Client: My target is a Xanthomonadaceae protein containing a protein-disulfide reductase DsbD domain, and I have an 85-residue minibinder for it.

Target: MKSLSRWIARCALLTAPLFVAPPPAQAAVTEADLLPVDQAFTPSATANSRESIALSWKIAPGYYLYRHRISVKSGQGFTAGELALPEGESKHDEFFGQVQIYRKQLQATLAGKAEPSLQTAVLQVQYQGCADAGVCYPPQRREIRVSLPNAQGGGAAALRIGQAHADLAP

Starting design: DDEEFERKMKKVRRFYRRYRRSGKLRGITEKSFLLIYREYIEVYRRAESEEERERLIEEFGRIGFRKADAELLERLRRILRRFFQ

Structure prediction before any mutation:
Amino acid sequence: MKSLSRWIARCALLTAPLFVAPPPAQAAVTEADLLPVDQAFTPSATANSRESIALSWKIAPGYYLYRHRISVKSGQGFTAGELALPEGESKHDEFFGQVQIYRKQLQATLAGKAEPSLQTAVLQVQYQGCADAGVCYPPQRREIRVSLPNAQGGGAAALRIGQAHADLAP
Amino acid sequence: DDEEFERKMKKVRRFYRRYRRSGKLRGITEKSFLLIYREYIEVYRRAESEEERERLIEEFGRIGFRKADAELLERLRRILRRFFQ
């Protein structure tokens, strides 16, 4: 039961900490200003292989992401498959009902297939999260470009061979 | 333009202060409200239908206010729409 840390009209109005608790050095988190959204939730992506992209979010203390609001679409040349999301923490949420959330960090894996010549996968990543103060950010959409490893090294080697041919003129 | 944007943001600050004094806002500072508002105008700008825009206005009202009545939602709607006129 927290004191007047509830800045949001939709949160419970009066559940101050139980008086069994000592005087709270635990100042209500809601007395701090909210972080800019990219500081609260920081997505990134790297390729494990041409068939697997690792997605991660760094999630600031006092914030959380909704599992059901995470999705990924891919651009030309990369055919996205399953997005593997781990099980999250269960939460009863006023806005969405029974949901799962993530805190601290989230690691996810996107399966897919890259066209042989594709060097960069372009992902449209969507997510939504809230502060523990009961304030939610609107849904976010970010474009993330991911450098892909060469399929067999042949692309880079083939390009260098072509350049060497042009440079070896008489 | 930056001058026009700042003029529009002055109206948003007045909106916040009006509803702060009325007691309808709870637990949200002016800085945090403006931060969230800027996120909502960006999503509103990208919305593809009027139904989507209306849902965003209602969501913003629920997130930021103790009880969003029709008057508050209409004022929010006016502020957001004016930002893109």

Where does the binder sit?

Consultant: Mainly against two loop-rich stretches of the target, one around L34 to V37 and another around V135 to P138, with F95 alongside. The binder presents helix 2, helix 3 and neighboring loops. All structures here are computed models, so every binding outcome is a prediction rather than a measurement.

Client: Each round mutates the incumbent, the best binder so far. How does I28M+E39M fare?

Consultant: Predicted binding is reduced. In the binder's loop, M28 rests against target V135, which I28 only grazed, and on helix 2, M39 adds target Y137 to V37 and P138. However, the binder shifts, and its L35 and I63 leave target L35 and V135. Neither mutation can be blamed alone.

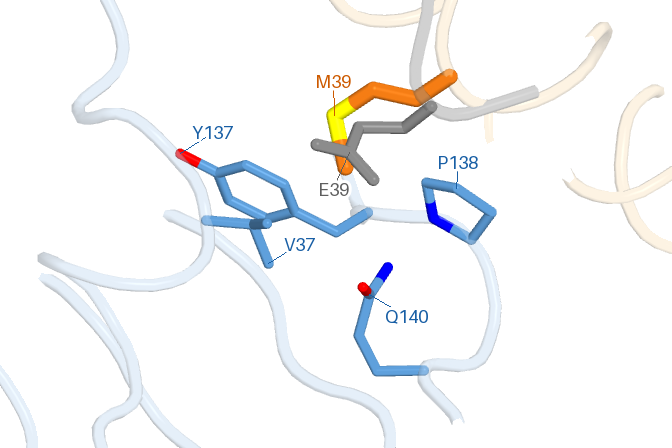
E39M near target V37, Y137 and P138, with the old side chain gray, the new one orange and target residues blue. Here and below, any dashes link polar atoms that lie close in one sampled model; the discussion ignores those that don't recur across predictions.

Client: What about I28F+Y40K?

Consultant: This also reduces predicted binding. F28 meets target V135, and K40 on helix 2 keeps the tyrosine's contact with target P138. Again the pose moves, gaining a salt bridge to target R141 but losing the same L35 and I63 packing.

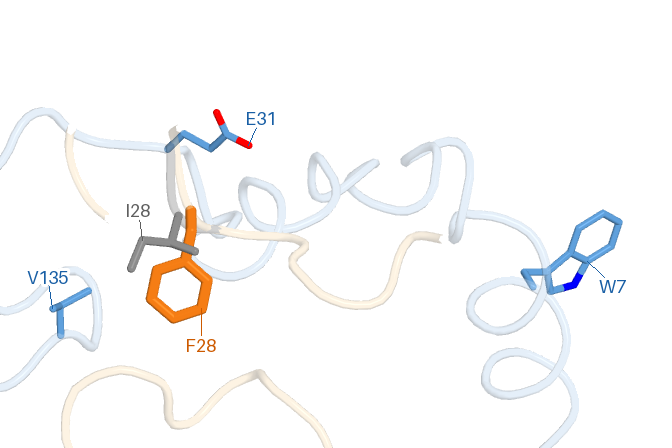
I28F beside target E31 and V135.

Client: And S32R alone?

Consultant: Predicted binding is greatly reduced. S32, on helix 2, lies against target L34 and hydrogen-bonds to its backbone. With arginine, no reliable placement emerges. A long side chain probably cannot reproduce that close approach.

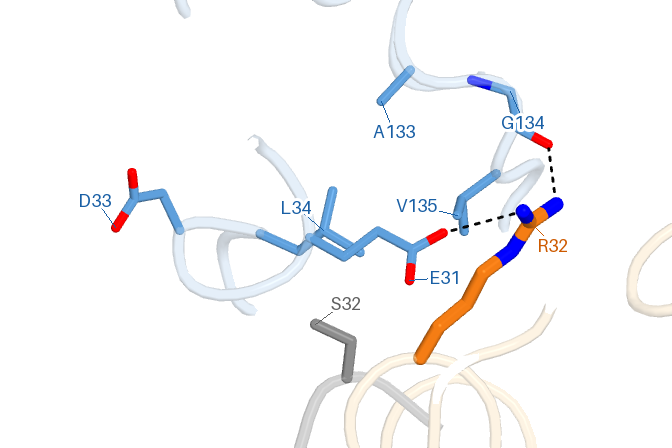
S32R with target D33, L34 and V135.

Client: What happens with E39F+R66Y?

Consultant: It sharply reduces predicted binding. E39 lay against target V37 and P138, while loop residue R66 had no consistent partner. The variant's pose is too uncertain to show what either aromatic ring does.

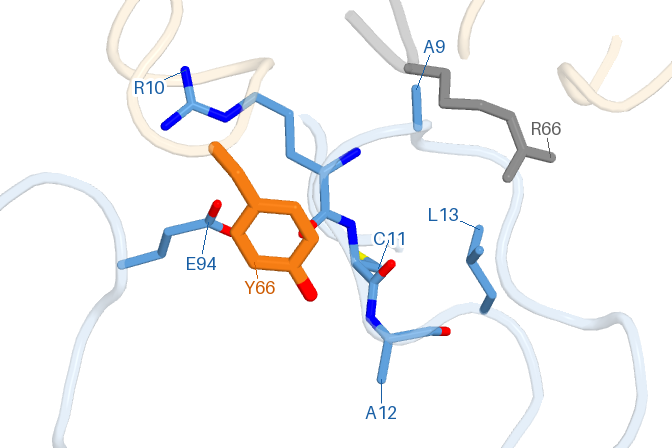
R66Y overlaid on the earlier pose, near target R10 and E94.

Client: How about R62M+F65R?

Consultant: Predicted binding is essentially unchanged. On helix 3, M62 extends the arginine's contact with target F95 to Y66, F96 and C136, while loop position 65 stays disengaged. The binder shifts and its I63 loses target V135 and C136, so gains and losses may cancel.

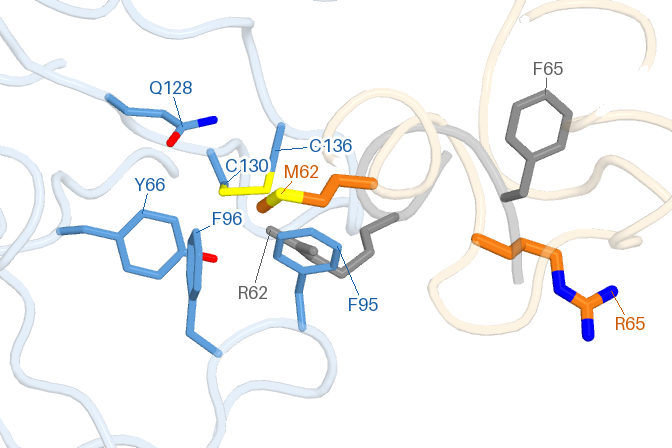
R62M+F65R near target Y66, F95, F96 and C136, with the old binder overlaid on the new pose.

Client: And E39R+F65D?

Consultant: There is a large reduction in predicted binding, with no dependable pose. E39 touched target V37 and P138 whereas F65 had no stable contact, which makes the charge reversal a suspect, though the pair cannot establish that.

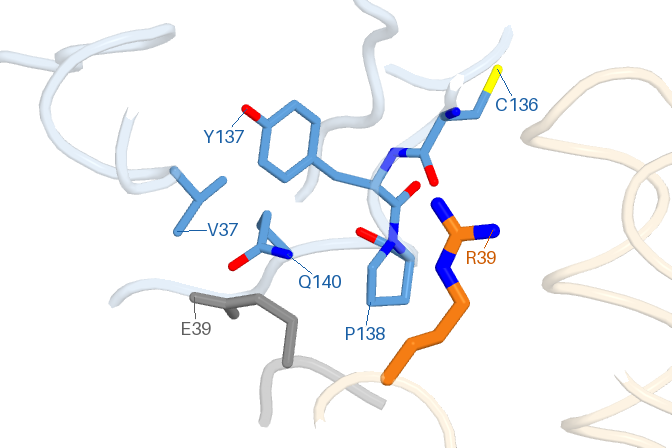
E39R overlaid on the earlier pose, near target V37 and P138.

Client: What does I28V do?

Consultant: It leaves predicted binding about the same. Valine, also hydrophobic and beta-branched, settles against target V135, which isoleucine only brushed. Binder Y40 and E59 gain contacts too, without evident benefit.

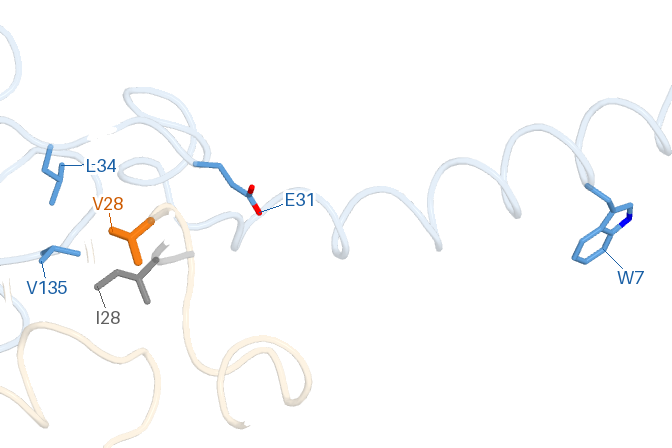
I28V beside target L34 and V135.

Client: What about I28E+S32A?

Consultant: Predicted binding is much reduced, and the binder cannot be placed reliably. Alanine lacks the hydroxyl that S32 offered the backbone of target L34, and glutamate brings charge near the hydrophobic target V135. Either could be costly.

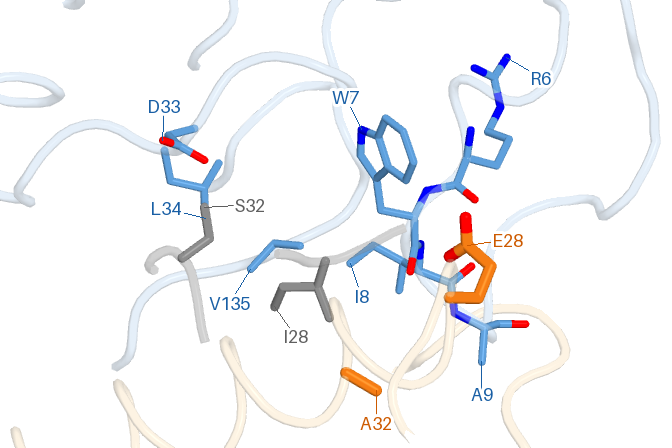
I28E+S32A overlaid on the earlier pose, near target D33, L34 and V135.

Client: And E39V by itself?

Consultant: That strongly reduces predicted binding, leaving no trustworthy pose. Valine may be too short to span target V37 and P138 as glutamate did, and it is less suited to a helix.

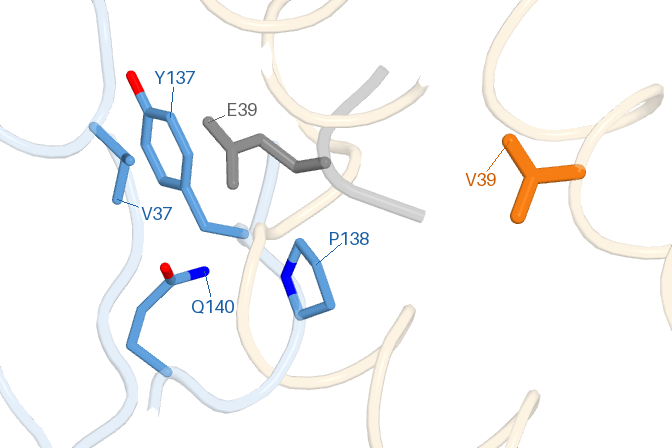
E39V overlaid on the earlier pose, near target V37, Y137 and P138.

Client: How does R62T+R66E compare?

Consultant: Predicted binding holds roughly steady, so the starting design remains the incumbent. T62 retains the contact with target F95. In a shifted pose, the previously unengaged position 66 reaches target G134, but its negative charge lies near target E94, possibly offsetting the gain.

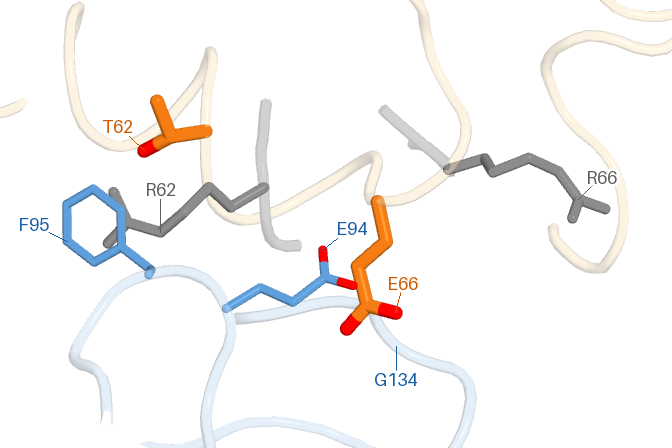
R62T+R66E near target E94, F95 and G134, with the old binder overlaid on the new pose.

Client: What about E59M+R66G?

Consultant: Predicted binding is greatly improved, and this becomes the incumbent. On helix 3, E59 hydrogen-bonded to target Q128; M59 instead nestles against Q128 and F95, plausibly a good setting for a flexible nonpolar chain. Position 66 has no lasting contact before or after. As the pose shifts, binder Y40 gains packing with target Y137 and a hydrogen bond to the backbone of target C136. Glycine's flexibility might help that adjustment, so the credit belongs to the pair.

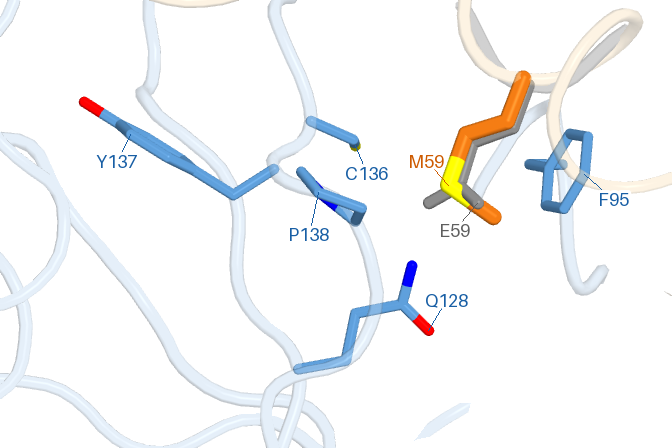
E59M near target F95 and Q128, with the old binder overlaid on the new pose.

Client: With those carried forward, what does Y40V do?

Consultant: It reduces predicted binding severely. Valine still touches target P138 but loses Y137 and the hydrogen bond to C136. This suggests that tyrosine matters for its long ring and terminal hydroxyl.

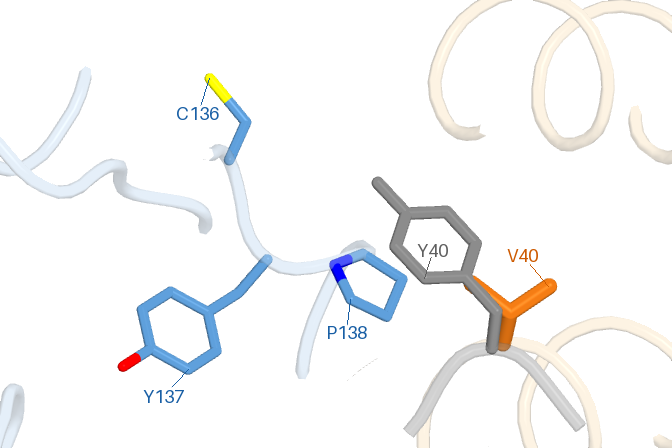
Y40V with target C136, Y137 and P138.

Client: And E39M on its own?

Consultant: Predicted binding is greatly reduced. Methionine keeps target V37 and P138 and adds Y137, but binder L35 comes away from target L35 and P36. The local gain seems to come at the expense of packing one helical turn away.

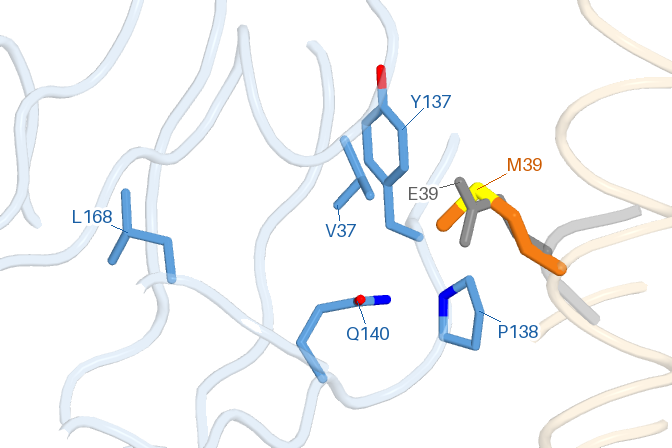
E39M with target V37, Y137 and P138.

Client: How does I63N fare?

Consultant: It improves predicted binding and joins the incumbent. This loop residue still contacts target V135, and now hydrogen-bonds to the backbone of target C136, something isoleucine's side chain cannot do. Satisfying that backbone probably helps. Elsewhere, binder G27 and T29 gain backbone hydrogen bonds with target A32.

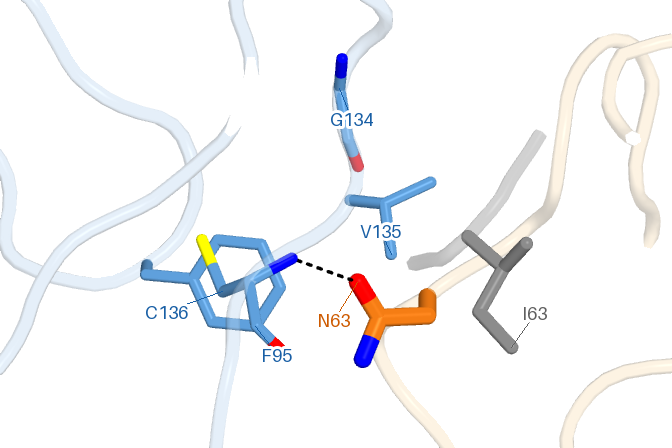
I63N beside target V135 and C136.

Client: What about I28L?

Consultant: Predicted binding is reduced. In this incumbent I28 rests on target A32. Leucine contacts target V135 instead, the pose shifts, and binder T29 loses its backbone bond to A32. Beta branching may help shape this loop, which would fit the earlier tolerance of valine.

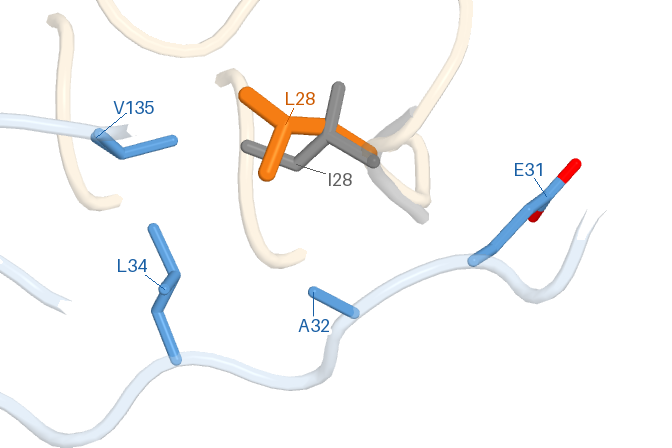
I28L with target A32, L34 and V135.

Client: And I28M+V43I?

Consultant: The pair reduces predicted binding substantially. M28 also trades target A32 for V135, while I43 on helix 2 keeps valine's contact with target P138. The binder moves, gaining a salt bridge to target D33 but losing its G27 bond to target A32 and its R20 salt bridge to target E31. The two mutations' effects cannot be separated.

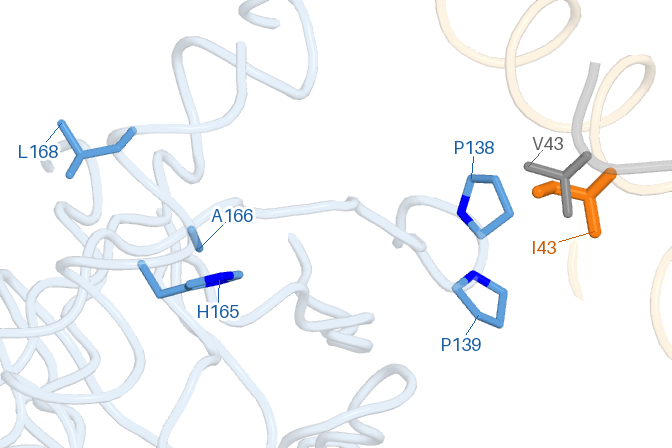
V43I near target P138 and P139.

Client: What does E42G do?

Consultant: Predicted binding is effectively unchanged, and the incumbent stays. Neither residue at this helix 2 position steadily engages the target. Binder L35 loses its contact with target L35, without apparent cost here.

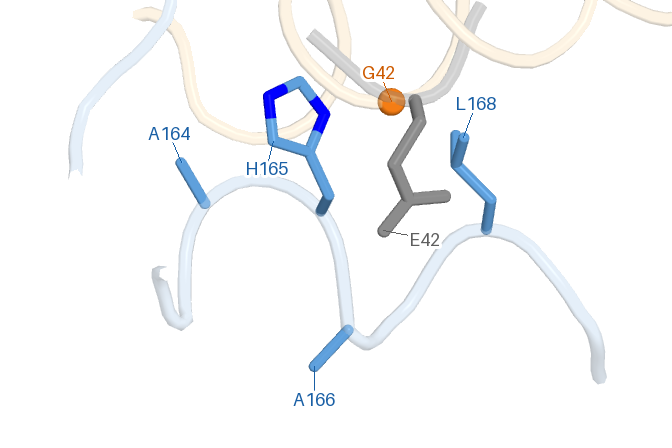
E42G near target H165, A166 and L168.

Client: Which design comes out best overall?

Consultant: The one carrying E59M+I63N+R66G, whose predicted binding is greatly improved over the start and whose interface is modeled with confidence.

Final design: DDEEFERKMKKVRRFYRRYRRSGKLRGITEKSFLLIYREYIEVYRRAESEEERERLIEMFGRNGFGKADAELLERLRRILRRFFQ

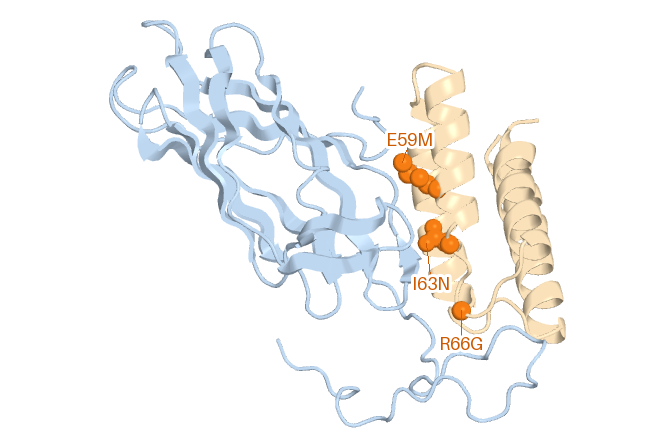
The whole final complex, with the target pale blue, the binder pale orange and side chains that differ from the start as orange spheres.

Client: So what does this target want from a binder?

Consultant: The predictions favor hydrogen bonds to the target's loop backbones, surrounded by nonpolar packing. On one side, a small polar S32 bonds to target A32 and L34, while the backbone of binder G27 and T29 pairs with target A32. A beta-branched residue such as I28 appears to support that loop. On the other side, binder Y40 and N63 both bond to the backbone of target C136, favoring tyrosine's reach at 40 and a short amide at 63.

Between them, hydrophobic binder residues L35, I36 and V43 cover target L34 to P36, V135, Y137 and P138. Glutamate is preferred at binder position 39, even though its partners are nonpolar. Methionine at 59, which lies against target P139 in the final model, is favored together with glycine at 66. Binder positions 42 and 62 look more tolerant.

The predictions argue against arginine at binder position 32, valine at 40, valine or methionine at 39, and leucine at 28. Extra packing by one side chain is not enough to expect tighter binding, particularly when neighboring contacts or backbone hydrogen bonds are lost in exchange.